# Mutating a nanobody against a carboxypeptidase regulatory-like domain

The starting design is a 125-residue nanobody that sets all three CDR loops against a carboxypeptidase regulatory-like domain-containing protein from Oxalobacteraceae. Every structure and binding effect described here is a computed estimate, and none has been measured.

Target sequence: MQIPVAGAAPSEVTSGQATYISGGVGSDEAAEMKSMASRYALEVVSVVKTEPREEYTADFRILIRDKTGKTVVDAVSEGPFFLANLPDGSYQVEAIQNDLRKLQRVLIKKGTHQRLVFVWPR

Starting nanobody: QVQLQESGGGTVQPGGSLKLSCSAAPELARRLQFVGWFRQAPGQEREFVAGILLLSGRTYYADSVKGRFTISRDNAMNAVYLQMNSVKAEDTAVYYCAAARSFTGRFPEDSFDYWGQGTQVTVSS

Structure prediction before any mutation:
Amino acid sequence: MQIPVAGAAPSEVTSGQATYISGGVGSDEAAEMKSMASRYALEVVSVVKTEPREEYTADFRILIRDKTGKTVVDAVSEGPFFLANLPDGSYQVEAIQNDLRKLQRVLIKKGTHQRLVFVWPR
Amino acid sequence: QVQLQESGGGTVQPGGSLKLSCSAAPELARRLQFVGWFRQAPGQEREFVAGILLLSGRTYYADSVKGRFTISRDNAMNAVYLQMNSVKAEDTAVYYCAAARSFTGRFPEDSFDYWGQGTQVTVSS
């Protein structure tokens, strides 16, 4: 039995002053996303509670709003990793999976890397 | 009560085409992330065929069907379709629709929460 191969590789998207890429389904793609993470100011990781431990999970909507409430990213993450570069500032990061919404805040500063983890119930 | 229903199975000649459908009740459909198809031939283990992420539309195929089968979704109908083209004798199997509330990039049977009853596909001259 052949192990299925993931579809098309993710590519970087530019939206205004934001750039982002998502992916990480499967061990090879996950390793690739992890190796790129340090090149981005923001790393968002999505996991689901499962036995015996949390597992990476994909296919969530991400909304990032600046301090004025303006949406600067509105995207579907194709994998458990969502990597973004944003201008310096404070942001709200909202992740939406199924009918659940979760919110975290982050401060983006040049030269730093912020990692947010969103944990979903099974 | 059955939560996933397959349809479209039957007999088809080698080289022919067949379209399978999988539908979910509305209350279930809004909680699903991934819908896929498995198949089981007599004496064989159930194997993954194709799957689709319902929000992004990203698709996955087993090597044995890549280029011949296409999986698609219709969000308005809460349905997922498997278009089988250029079918071969080795495609003969019971085809099962399977769905997961959370997709982790793993394809073993125990990664799926809901299963249909199966529909027979027979490829014969």

Numbering runs sequentially along each chain, without an antibody scheme. The site centers on the target stretch from Glu55 to Phe60. The binder's Leu53, Leu55 and Ser56 gather around target Asp59, while its Gln33 and Phe103 hydrogen-bond to the backbone of target Ala58. Farther out, the binder's Arg58, Arg106 and Asp113 form salt bridges with target Glu29, Glu55 and Arg122, respectively. All mutations are in the binder, and each mutant is built on and compared with the current lead, initially this design.

1. What happens with histidine in place of Arg31 and asparagine in place of Gln33, both in CDR1? Predicted affinity increases, and this mutant becomes the current lead. Arg31 only grazes target Asn98, whereas His31 forms a backbone hydrogen bond with it. Asn33 gives up packing on target Gln97 but bonds to the backbone of target Asp59 as well as Ala58. The shorter amide may fit this backbone better, though the pair alone cannot assign credit.

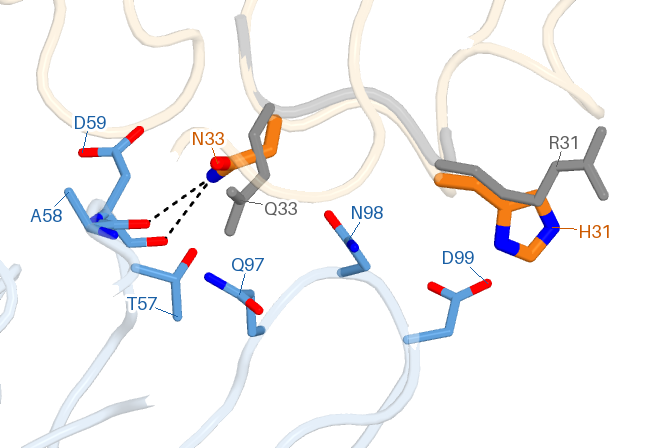
Histidine in place of Arg31 and asparagine in place of Gln33 near target Ala58, Asp59 and Asn98, with old side chains gray, new ones orange and target residues blue. Each close-up shows one of several predicted models, with close polar atoms joined by dashes; the discussion ignores those that don't recur across predictions.

2. How does the binder fare with lysine in place of Arg30 and isoleucine in place of Leu53? The calculation strongly disfavors the pair. In the lead, Arg30 of CDR1 brushes target Asn98 and Asp99, and Leu53 of CDR2 rests against target Asp59. The mutant cannot be placed reliably, so its contacts are unknown, even though both mutations conserve side-chain chemistry.

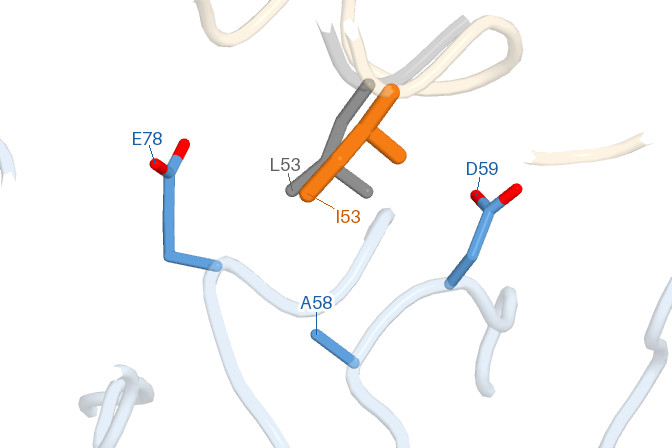
Isoleucine in place of Leu53, with target Ala58, Asp59 and Glu78.

3. What about valine in place of Tyr60 in CDR2 and glutamine in place of Arg101 in CDR3? Predicted affinity falls. Tyr60 lies against target Pro4 and Ala6, while valine scarcely reaches target Ile3 and Pro4. Gln101 retains the backbone bond to target Asn98, but the binder's Phe103 loses its bond to target Ala58. Lost aromatic packing is a plausible cause, although neither mutation is tested alone.

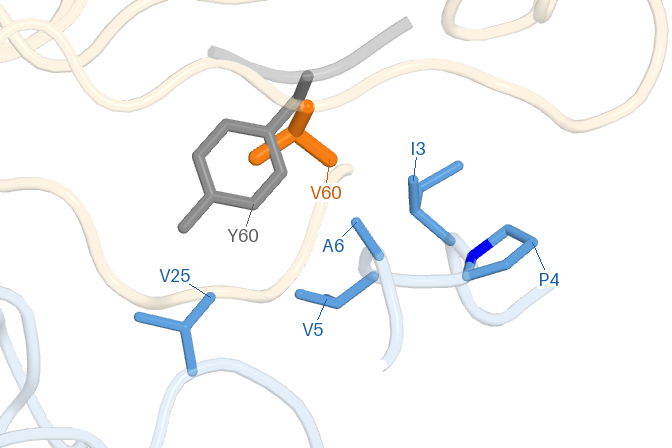
Valine in place of Tyr60, with target Ile3, Pro4 and Ala6.

4. What does serine in place of Leu53 do? It is predicted to destabilize the complex greatly. Leucine sits against target Asp59, and with serine no dependable binding arrangement emerges. A small polar group probably cannot supply the bulk that seats CDR2.

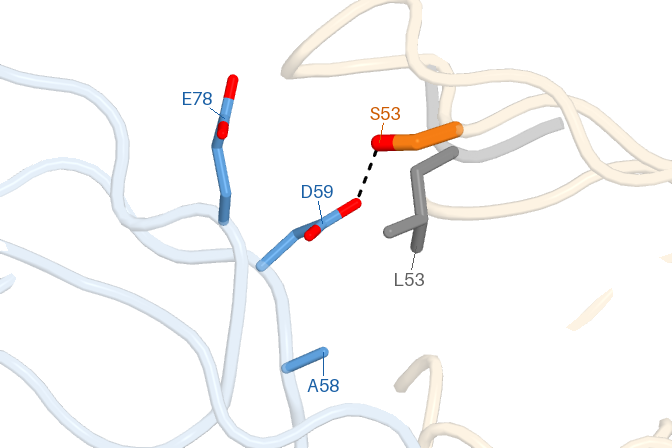
Serine in place of Leu53, with target Ala58, Asp59 and Glu78.

5. How does CDR2 respond to arginine in place of Leu55? The modelled interface deteriorates. Leucine covers target Asp59, Phe60, Arg61 and Val76, but arginine keeps only the packing and backbone bond at Asp59. This partly nonpolar patch, with its own arginine, presumably suits a hydrophobic side chain better than a positive one.

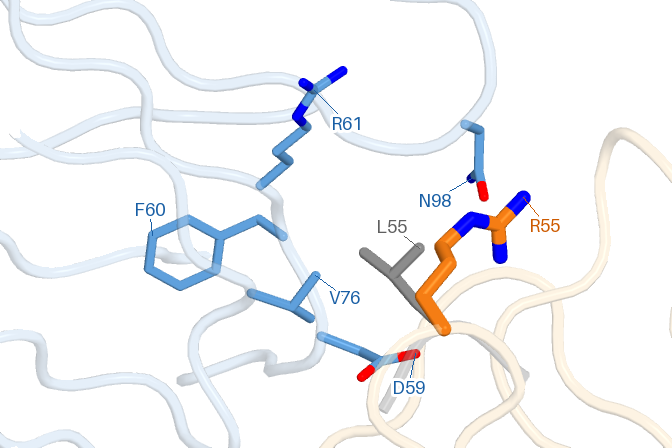
Arginine in place of Leu55, with target Asp59, Phe60, Arg61 and Val76.

6. What follows from asparagine in place of Arg58, also in CDR2? Predicted affinity is essentially unchanged, and the current lead stays. The salt bridge to target Glu29 gives way to a glancing contact with target Glu78. Elsewhere, the binder's His31 and Ser102 gain hydrogen bonds while some packing near the target's N-terminus disappears. The bridge seems dispensable, or else its loss is offset.

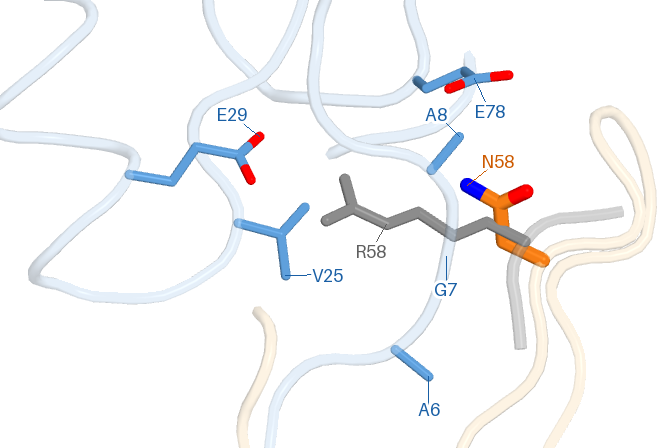
Asparagine in place of Arg58, with target Glu29 and Glu78.

7. What is the effect of histidine in place of Phe103 in CDR3? Predicted affinity decreases. Both residues make the same backbone hydrogen bonds with target Thr57 and Ala58, so the contacts do not explain the difference. The more polar ring may be less comfortable here.

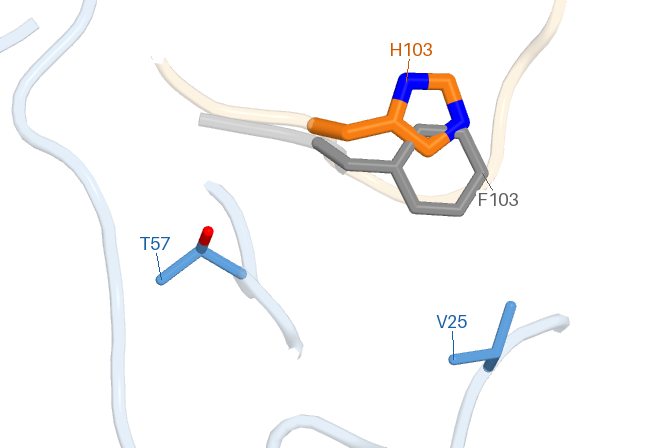
Histidine in place of Phe103, with target Val25 and Thr57.

8. How does threonine in place of Ser56 in CDR2 perform? It is strongly disfavored by the calculation. Threonine preserves serine's hydrogen bonds to target Asp59 and adds packing on target Asp59 and Val76. However, the binder's Asn33, Leu55 and Tyr60 lose contacts with target Asp59, Arg61 and Ala6, respectively. The extra methyl group may crowd a close fit.

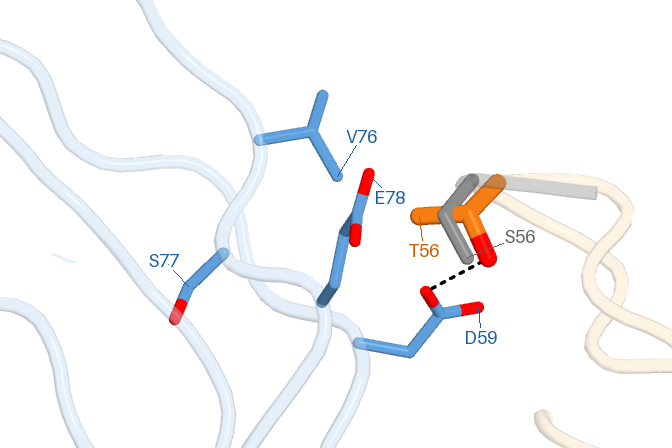
Threonine in place of Ser56, with target Asp59, Val76 and Glu78.

9. What comes of arginine in place of Ser102 in CDR3? The modelled interface improves, making this mutant the current lead. Serine packs only against target Val48. Arginine keeps that contact, extends along target Gln97, Trp120 and Pro121, and hydrogen-bonds to Gln97 and the Pro121 backbone. Its long stem and hydrogen-donating tip appear to use surface beyond serine's reach.

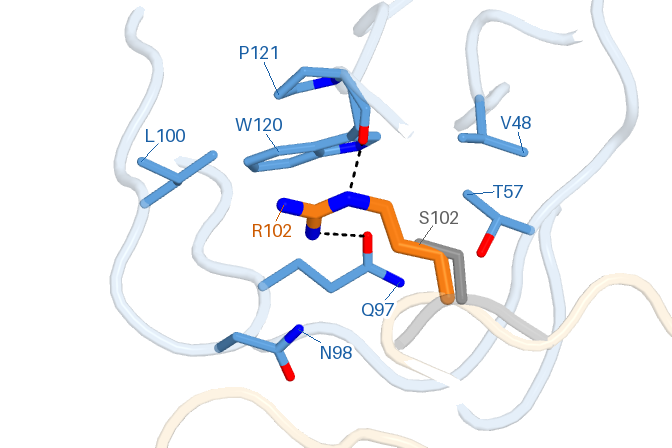
Arginine in place of Ser102, with target Val48, Gln97, Trp120 and Pro121.

10. What about proline in place of Thr104, farther along CDR3? The calculation disfavors it. Proline lies against target Glu55 as threonine does, but the neighboring binder residue Phe103 loses its backbone bond to target Ala58. The rigid ring probably bends the loop away from that pairing.

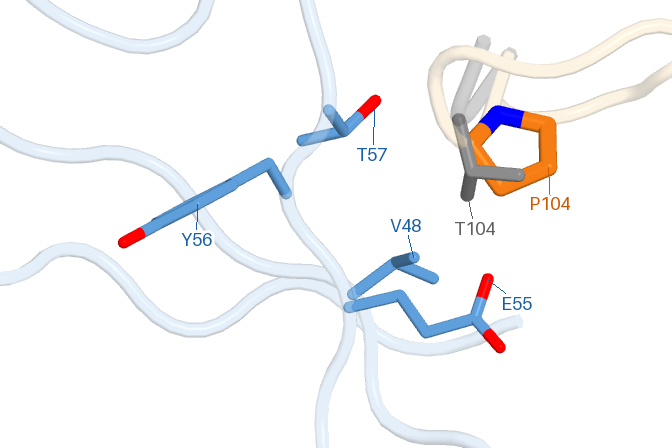
Proline in place of Thr104, with target Glu55, Tyr56 and Thr57.

11. What results from asparagine in place of Leu53 together with aspartate in place of Arg106 in CDR3? Predicted affinity falls steeply. The original residues pack against target Asp59 and form a salt bridge with target Glu55, respectively, while the mutant has no trustworthy placement. Lost hydrophobic bulk and repulsion from Glu55 could both contribute.

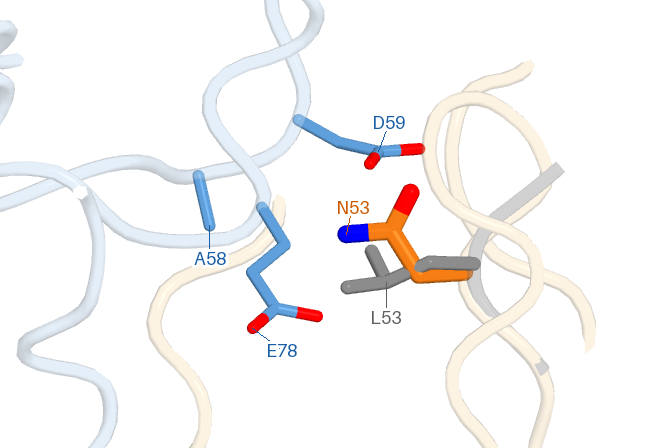
Asparagine in place of Leu53, with the mutant laid onto the earlier design's pose near target Ala58, Asp59 and Glu78.

12. How does serine in place of Leu55 fare? The modelled interface deteriorates badly. The backbone bond to target Asp59 survives, but all of leucine's packing on target Asp59, Phe60, Arg61 and Val76 vanishes. The binder's Asn33 also loses its bond to target Ala58. Together with mutant 5, this suggests a need for nonpolar bulk here.

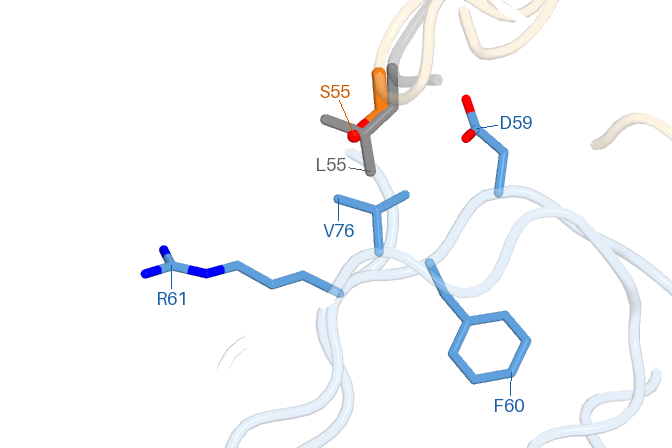
Serine in place of Leu55, with target Asp59, Phe60, Arg61 and Val76.

13. What happens with arginine in place of His31, restoring the starting residue? Predicted affinity holds about level, so the current lead keeps histidine. A hydrogen bond to target Asp99 goes, while the backbone bond to target Asn98 remains. This points to Asn33 as the likelier source of the gain in mutant 1.

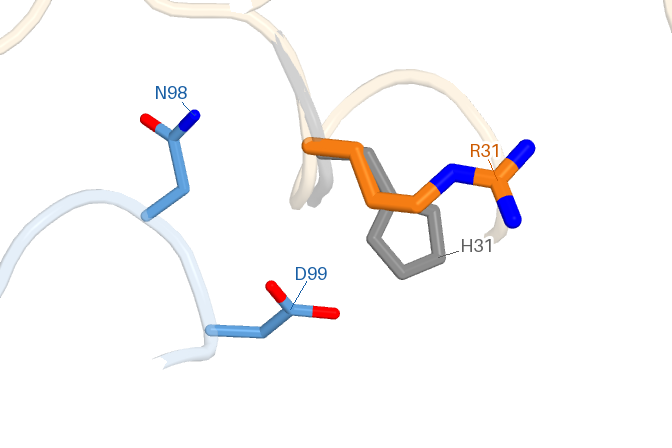
Arginine in place of His31, with target Asn98 and Asp99.

14. What does tyrosine in place of Leu32 in CDR1 do? Predicted affinity rises, and the mutation joins the current lead. Either residue merely skims target Asn98, so direct contacts offer no explanation. The binder's Arg101 gains packing on target Arg122, while its Asn33 loses the bond to target Asp59 and its Arg106 the bridge to target Glu55. An indirect effect on loop shape is possible.

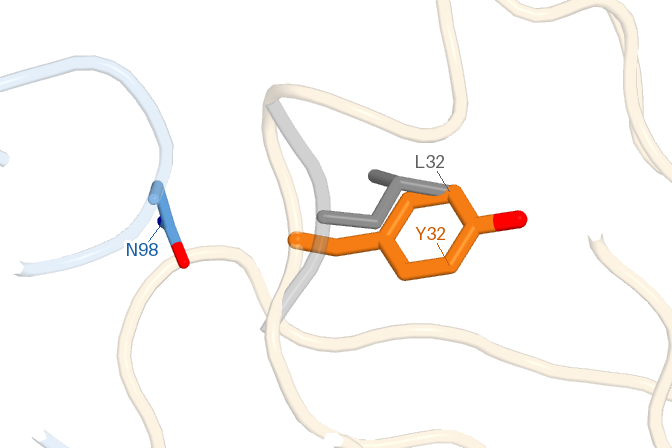
Tyrosine in place of Leu32, with target Asn98.

15. How does CDR3 take alanine in place of Arg102 and isoleucine in place of Phe103? The pair is predicted to destabilize the complex severely. Alanine retains target Val48 but cannot reach target Gln97, Trp120 or Pro121. Ile103 packs against target Ala58, and its backbone pairs with target Tyr56 instead of Thr57 and Ala58. Both the lost reach and the shifted pairing may matter.

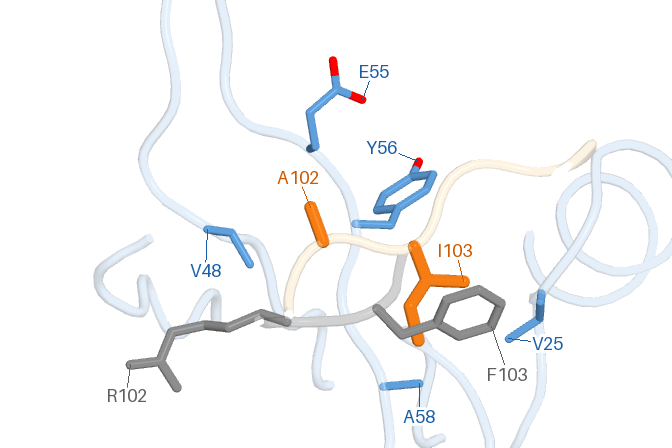
Alanine in place of Arg102 and isoleucine in place of Phe103, with the old binder laid onto the new pose near target Val48, Tyr56 and Ala58.

16. What about phenylalanine in place of Tyr60 and serine in place of Arg102? Predicted affinity decreases sharply. Phe60 keeps the contact with target Ala6 and adds target Val25. Ser102 touches target Val48 and bonds to target Glu55, but abandons target Gln97, Trp120 and Pro121. Undoing mutant 9 probably accounts for part of the loss, though the missing tyrosine hydroxyl may also count.

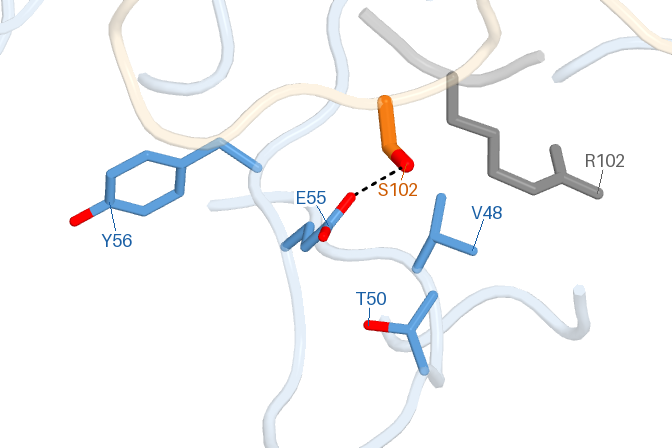
Serine in place of Arg102, with the old binder laid onto the new pose near target Val48 and Glu55.

17. What follows from glutamate in place of Leu53 and serine in place of Thr59, both in CDR2? The calculation heavily disfavors this mutant. The nanobody docks differently, with Glu53 bonding to target Thr57 and the Ala58 backbone instead of resting on target Asp59. Binder position 59 makes no lasting contact in either form. Repulsion between glutamate and the target aspartate is a reasonable suspect, as is the loss of leucine itself.

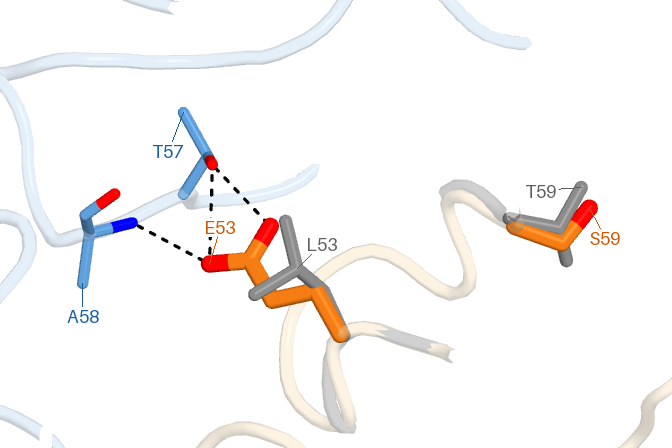
Glutamate in place of Leu53 and serine in place of Thr59, with the old binder laid onto the new pose near target Thr57 and Ala58.

18. What is the effect of leucine in place of Asn33? Predicted affinity falls a long way. Leucine leans on target Gln97 and Asn98, but its side chain cannot make asparagine's hydrogen bond to the backbone of target Ala58. The binder's Leu54 also loses a backbone bond to target Asp59. New contacts here and elsewhere apparently cannot replace this polar anchoring.

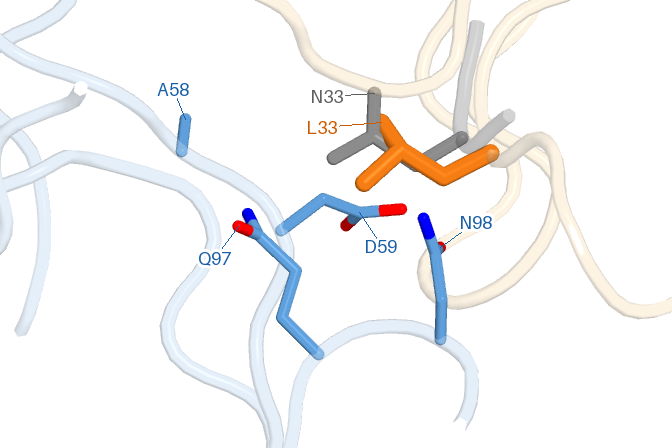
Leucine in place of Asn33, with target Ala58, Asp59, Gln97 and Asn98.

The best design overall is mutant 14, which carries His31, Tyr32, Asn33 and Arg102. The calculation favors it strongly over the start and models its interface with confidence.

Final nanobody: QVQLQESGGGTVQPGGSLKLSCSAAPELARHYNFVGWFRQAPGQEREFVAGILLLSGRTYYADSVKGRFTISRDNAMNAVYLQMNSVKAEDTAVYYCAAARRFTGRFPEDSFDYWGQGTQVTVSS

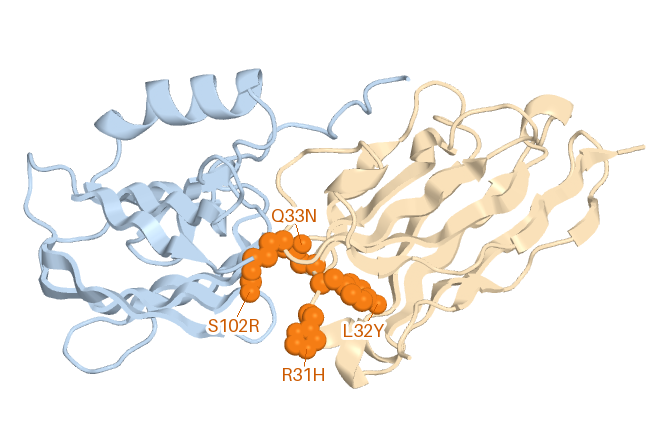
The whole final complex, with the target pale blue, the binder pale orange and side chains that differ from the start as orange spheres.

The predictions favor a binder that holds target Ala58 and Asp59 through hydrogen bonds surrounded by close packing. In CDR2, that means leucine at 53, leucine at 55 to cover target Phe60 and Val76, and a small serine at 56. CDR1 does best with a short amide at 33 and, for unclear reasons, tyrosine at 32. In CDR3, the preference is for a long arginine at 102 reaching target Gln97, Trp120 and Pro121, followed by phenylalanine at 103 pairing with the target backbone. An aromatic ring at binder position 60 probably helps, while positions 31 and 58 tolerate the alternatives tried.

The same predictions argue against polar or charged residues at binder positions 53 and 55, branching at 56, leucine at 33, a short side chain at 102, histidine at 103 and proline at 104.